# Side-chain swaps in a nanobody against a bacterial plasmid stabilization protein

The target was a bacterial plasmid stabilization protein, or possibly one domain of it. The modelled site was a mostly helical surface with an adjoining strand, mixing hydrophobic and charged side chains.

Target sequence: MTYQLQFTDIALANLKKYPVKDQSLILGKTEQLADQPLQKSNVKRLVDFDVSYRLRAGNYRIFFERDDTLKIIDIIDILPRDRAYQRNR

Starting nanobody (VHH), numbered sequentially rather than by an antibody scheme: QVQLQESGGGLVQSGGSLRLSCAASRNISSLSVVGWYRQAPGNQRELVASIFSFGVELYVDSVKGRFTISRDIAENTVYLQMNSLNPEDTAVYYCKGERFRGDDTYDYWGKGTQVTVSS

This is the structural model for those sequences.
């Protein structure tokens, strides 16, 4: 583990609504992200959003911030693919 | 290279409790996920509970409120406390550890411990 992983209350509340199998997939992907955050092909830098990064996890999108000085990944929100980009351009 | 060993299984009456242990041969904090699975005769192995390295716990609906997963880093062990047991909980219980190296996941399985709940 090279980065500390933390979740916002909104991200946790949304996660808990999803099927257990999907929660397991999502949480597993966040663990992989924290291990090697710089080498993930399923990560995309977002433009014109309040959140800088997106991680793809099956039919879900995980929005996060990364602080490379403090080695922190902050999971901001977790949304289904079809609603993930309705927040902002 | 991580070896996992389950213990604490046995025979218990309905309504009783058991505590399973999964001892790791290496520092258990190097495993990103540790989970308990179970397999009853004639069924596929199914997830029961998982604990993630950041402390998040996940339970299947059939065990919520009755089972608790926990980790003791100093003892290199993950536990499953099973309360209010019923005969449908009868199965071989397996410990599974997952370690990540980039995009690769390495899985480690214990040999299993039998849990039998009598009516």
């Amino acid at each position: 583990m090279t980065y500390q992983l933390q979740f916002t209350d909104i991200a946790l509340a949304n996660l808990k609504k999803y099927p257990v199998k999907d929660q397991s997939l999502i949480l597993g992907k966040t663990e992989q992200l924290a291990d090697q955050p710089l080498q993930k092909s399923n990560v995309k830098r977002l433009v014109d959003f309040d959140v800088s990064y997106r991680l793809r996890a099956g039919n879900y999108r995980i929005f996060f911030e990364r602080d490379d000085t403090l080695k922190i990944i902050d999971i901001i929100d977790i949304l289904p693919r079809d609603r993930a980009y309705q927040r902002n351009r | 290279q991580v070896q996992l060993q389950e213990s604490g299984g046995g025979l218990v009456q309905s309504g009783g409790s058991l505590r399973l242990s999964c001892a790791a041969s290496r520092n258990i904090s190097s495993l990103s996920v540790v989970g308990w699975y179970r397999q009853a005769p004639g069924n596929q192995r199914e997830l029961v509970a998982s604990i993630f390295s950041f402390g998040v716990e996940l339970y299947v609906d059939s065990v919520k409120g009755r089972f608790t997963i926990s980790r003791d880093i100093a003892e290199n062990t993950v536990y499953l406390q099973m309360n209010s047991l019923n005969p449908e909980d009868t199965a071989v219980y397996y410990c599974k550890g997952e370690r990540f190296r980039g995009d690769d996941t390495y899985d480690y399985w214990g040999k299993g411990t039998q849990v039998t709940v009598s009516s």

All structures and rankings here came from computation, not from measurements of binding.

At the start, the binder's CDR2 lay over target Leu27 and its surroundings, CDR1 touched target Glu31, and CDR3 reached target Gln32, Asp35 and Lys40. Each round made one swap in the working design, the best so far, and was judged against it.

## Round 1: Gly102Arg

Gly102Arg, in CDR3, was predicted to bind worse. The glycine backbone had hydrogen-bonded to target Asp35 and Lys40. Arginine might in principle pair with the aspartate, but the variant could not be placed reliably on the target.

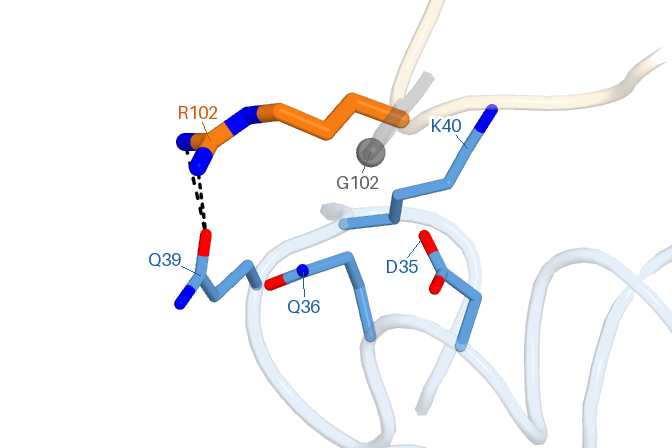
Gly102Arg near target Asp35 and Lys40, with the old residue in gray, the new one in orange and target residues in blue. Each close-up shows one of several predicted models, with close polar atoms joined by dashes; only those that persist from model to model count as bonds in the text.

## Round 2: Gly102Ser

Gly102Ser ranked far lower, and its binding mode was also uncertain. Since even a small side chain failed, the loop may need glycine's backbone freedom to reach target Asp35 and Lys40. Gly102 stayed.

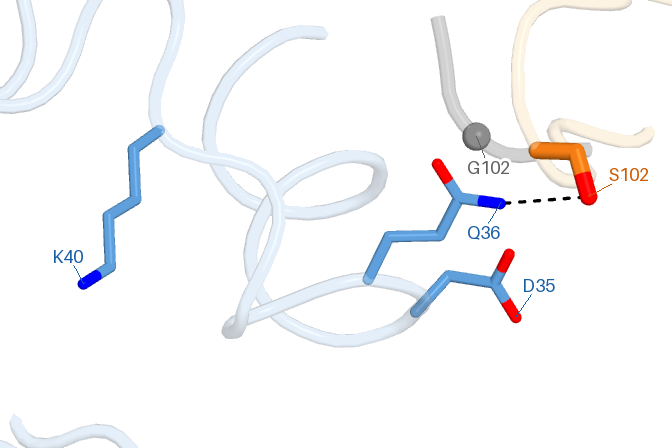
Gly102Ser beside target Asp35, Gln36 and Lys40.

## Round 3: Phe52Trp

Phe52Trp, in CDR2, made a better predicted binder and entered the working design. Phenylalanine had rested against target Leu27 and Glu31, and tryptophan extended this to Ser24 and Gly28. Glycine leaves an open patch on a helix, which the broader ring plausibly covered. Binder Leu58 traded target Val20 for Leu27, and binder Ser53 lost its backbone hydrogen bond to Glu31.

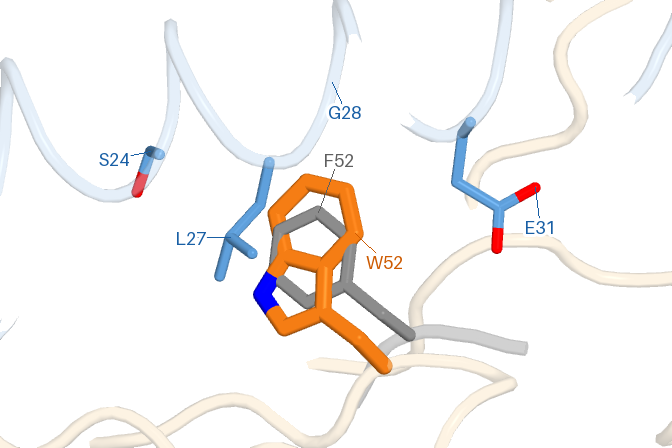
Phe52Trp with target Ser24, Leu27, Gly28 and Glu31.

## Round 4: Asp103Thr

Asp103Thr, in CDR3, left the ranking essentially unchanged and was not adopted. The salt bridge to target Lys40 disappeared, threonine found no stable partner, and binder Trp52 lost touch with target Glu31. The bridge apparently added little, as is common for charge pairs exposed to water.

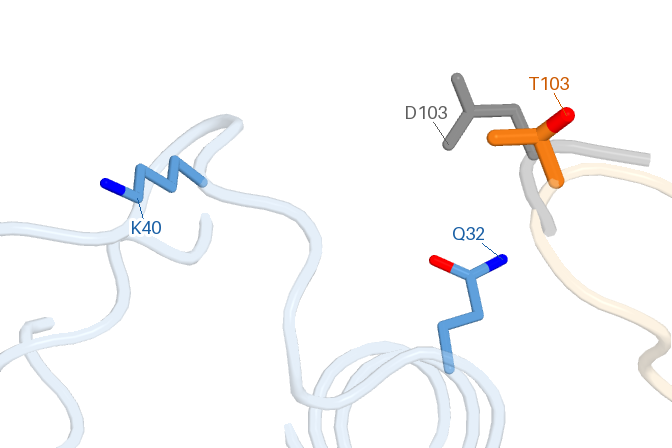
Asp103Thr near target Gln32 and Lys40.

## Round 5: Leu58Tyr

With Leu58Tyr, in CDR2, the nanobody was predicted to bind much worse, so leucine stayed. It had nestled against target Gln23, Ser24 and Leu27, whereas the variant had no dependable placement. The aromatic ring may have been too large for this spot.

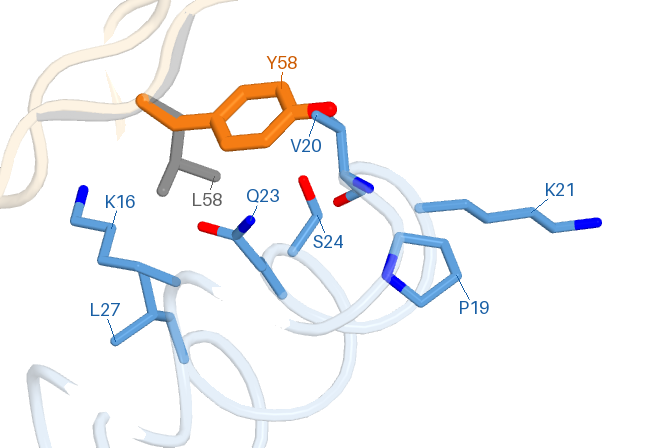
Leu58Tyr laid onto the earlier design's pose, near target Val20, Gln23, Ser24 and Leu27.

## Round 6: Phe100Asp

Phe100Asp, in CDR3, ranked level with the working design and was set aside. The ring had covered target Gly28, Glu31 and Gln32, while aspartate put a negative charge near Glu31. Binder Ser32, Trp52 and Ser53 lost contacts with that glutamate, but binder Val56 and Leu58 reached target Leu12 and Val20, respectively, perhaps compensating.

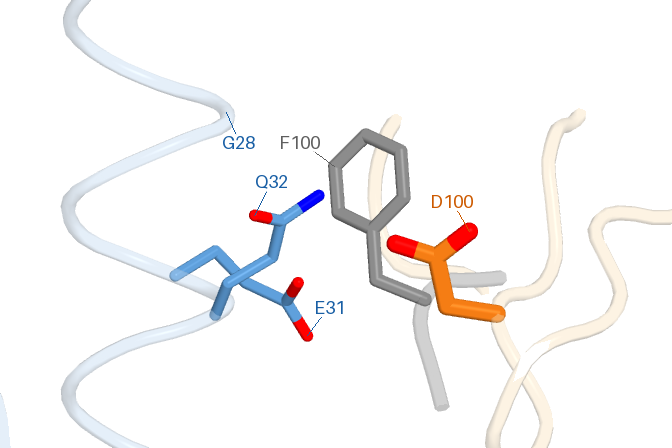
Phe100Asp facing target Gly28, Glu31 and Gln32.

## Round 7: Ser32Lys

Ser32Lys, in CDR1, was a poorer predicted binder and was dropped. Lysine kept serine's contact with target Glu31 and added salt bridges to Glu31 and Asp35, while binder Phe100 came away from target Gly28. That disturbance, or the cost of removing water from charged groups, may have outweighed the pairing.

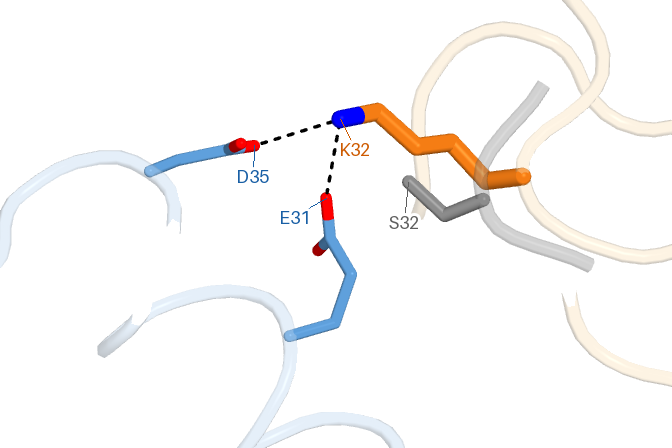
Ser32Lys with target Glu31 and Asp35.

## Round 8: Asp103Ala

Asp103Ala made no appreciable difference to predicted binding and was not kept. Alanine gave up the bridge to target Lys40 and only grazed Gln32, and binder Trp52 again left Glu31. Together with threonine, it suggested that this charge was dispensable.

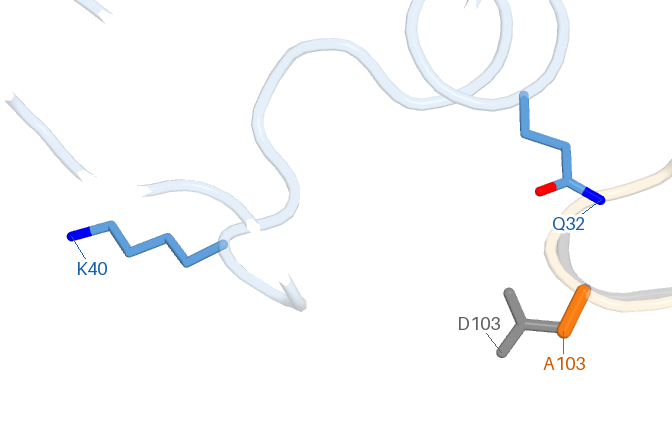
Asp103Ala near target Gln32 and Lys40.

## Round 9: Phe100Tyr

Phe100Tyr ranked neither higher nor lower, and phenylalanine remained. Both rings lay against target Gly28, Glu31 and Gln32, and the added hydroxyl gained no evident partner.

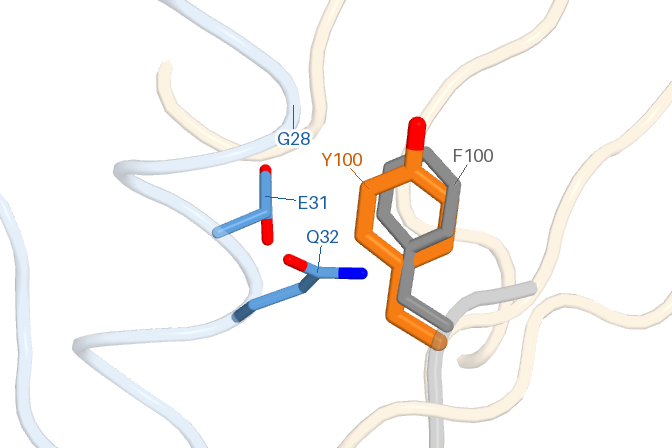
Phe100Tyr against target Gly28, Glu31 and Gln32.

## Round 10: Arg101Leu

Predicted binding held steady with Arg101Leu, in CDR3, which was not carried forward. Arginine had only brushed target Asp35, whereas leucine settled against Gly28 and Glu31. Binder Val56 gained target Leu12, and binder Leu58 exchanged Leu27 for Val20, but binder Ser32 and Trp52 lost Glu31. Gains and losses seemed to cancel.

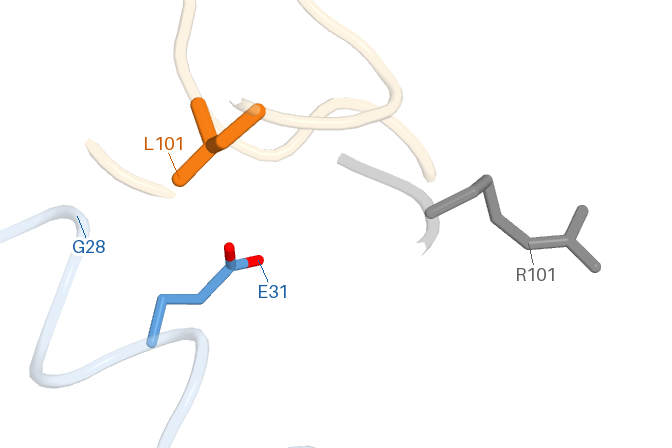
Arg101Leu near target Gly28 and Glu31, with the old binder laid onto the new pose.

## Round 11: Leu58Thr

Leu58Thr ranked on a par with the working design and did not replace it. Leucine's packing gave way to faint contact with target Val20, Gln23 and Leu27, and binder Trp52 and Ser53 lost their contacts with Glu31. Position 58 thus appeared not to need leucine's bulk.

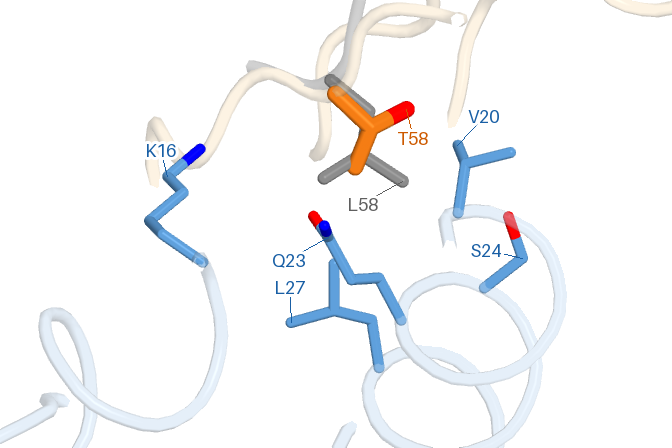
Leu58Thr near target Val20, Gln23, Ser24 and Leu27.

## Round 12: Leu58Pro

Leu58Pro was predicted to bind better and joined Trp52 in the working design. Proline held target Gln23 and Leu27 while releasing Ser24, and the binder's framework Leu47 now met target Val20. The Glu31 contacts of binder Trp52 and Ser53 were lost, as with threonine. A compact, nonpolar ring may have let the framework approach while keeping the packing that threonine had loosened.

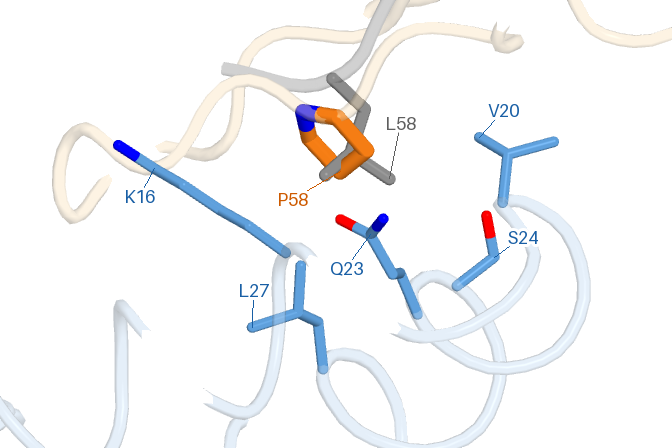
Leu58Pro with target Val20, Gln23, Ser24 and Leu27.

## Round 13: Phe54Trp

Phe54Trp, in CDR2, ranked far lower and was discarded. Phenylalanine had by now been lying against target Leu5, Phe7, Leu27 and Glu31. Tryptophan kept the hydrophobic partners and hydrogen-bonded to Glu31 instead, but binder Val56 lost target Phe7. The larger ring may have crowded its neighbor, although the contacts did not fully explain so large a drop.

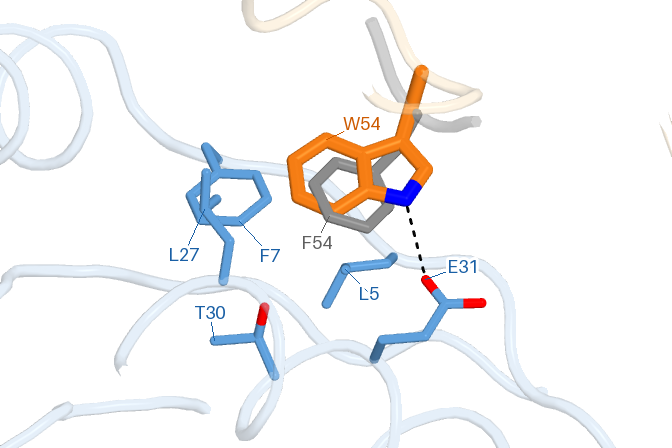
Phe54Trp among target Leu5, Phe7, Leu27 and Glu31.

## Round 14: Pro58His

Pro58His produced a much poorer predicted binder, so proline stayed. In place of proline's fit against target Gln23 and Leu27, no convincing arrangement emerged. Like tyrosine, histidine suggested that this position had little room for an aromatic ring.

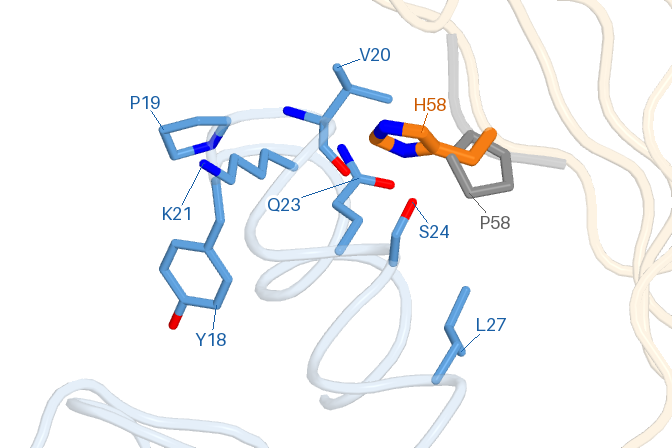
Pro58His laid onto the earlier design's pose, near target Val20, Gln23, Ser24 and Leu27.

## Round 15: Phe100Val

Phe100Val was predicted to bind far worse and was rejected. Phenylalanine had spanned target Gly28, Glu31 and Gln32, but the variant's position was unresolved. Small size alone was an unlikely cause, since aspartate had been tolerated, albeit before Pro58. Valine's branching next to the backbone may have disturbed the loop.

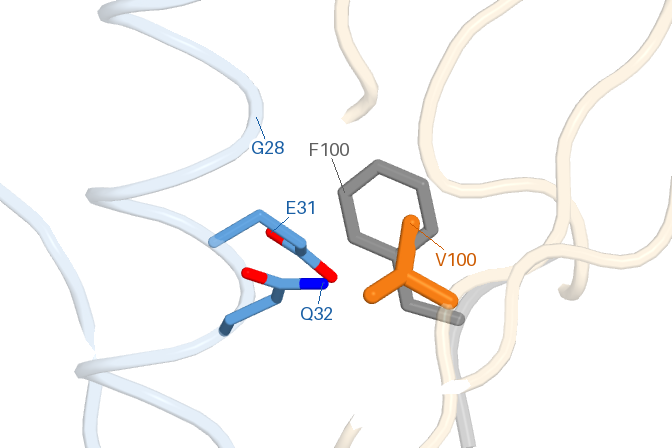
Phe100Val laid onto the earlier design's pose, by target Gly28, Glu31 and Gln32.

## Round 16: Phe100Asn

Phe100Asn ranked higher and was carried forward. Asparagine replaced the ring's packing with a hydrogen bond to target Glu31. Binder Trp52 regained target Ser24, while binder Ser32 no longer packed against Glu31, though it was hydrogen-bonded to it in the resulting model. The neutral amide probably suited the glutamate because it offered a donor without aspartate's repelling charge.

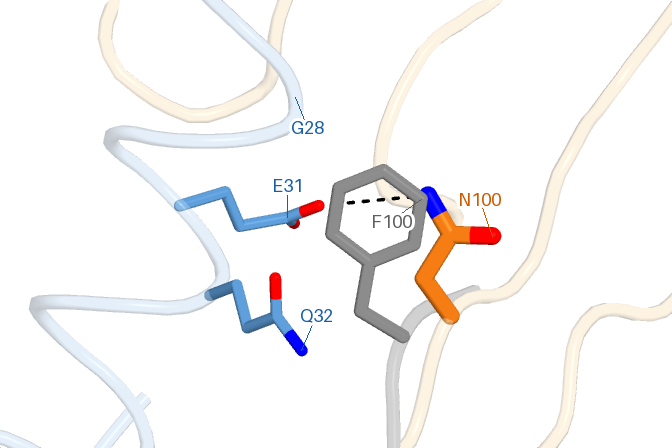
Phe100Asn with target Gly28, Glu31 and Gln32.

## The final design

The best design overall carried Phe52Trp/Leu58Pro/Phe100Asn. It ranked far higher than the starting nanobody, and its predicted interface was of moderate confidence.

Final sequence: QVQLQESGGGLVQSGGSLRLSCAASRNISSLSVVGWYRQAPGNQRELVASIWSFGVEPYVDSVKGRFTISRDIAENTVYLQMNSLNPEDTAVYYCKGERNRGDDTYDYWGKGTQVTVSS

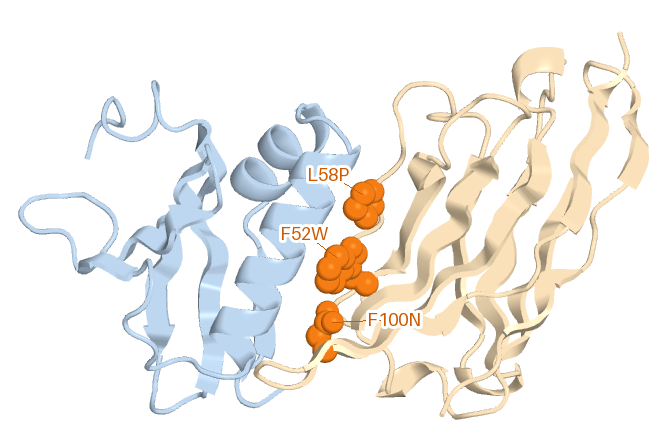
The whole final complex, with the target pale blue, the binder pale orange and side chains that differ from the start as orange spheres.

## What this target wants from a binder

The predictions favored a hydrophobic CDR2 surface centered on target Leu27, with each side chain sized to its place. Binder position 52 suited a broad tryptophan over target Ser24, Leu27 and Gly28. Position 54 suited phenylalanine against target Leu5 and Phe7, beside Val56, which reached Phe7, Leu12 and Leu27. Position 58 did best with compact proline. The binder's framework extended the modelled interface, with Leu47 and Val60 against target Val20 and Lys64 hydrogen-bonded to the backbone of target Lys16.

At the acidic end of the site, the predictions favored small, neutral hydrogen-bond donors: binder Ser32 and Asn100 for target Glu31, and the Gly102 backbone for target Asp35. Salt bridges brought no clear benefit, and the charges at binder positions 101 and 103 were individually replaceable. The predictions argued against lysine at 32, tryptophan at 54, aromatic rings at 58, valine at 100 and replacing the glycine at 102.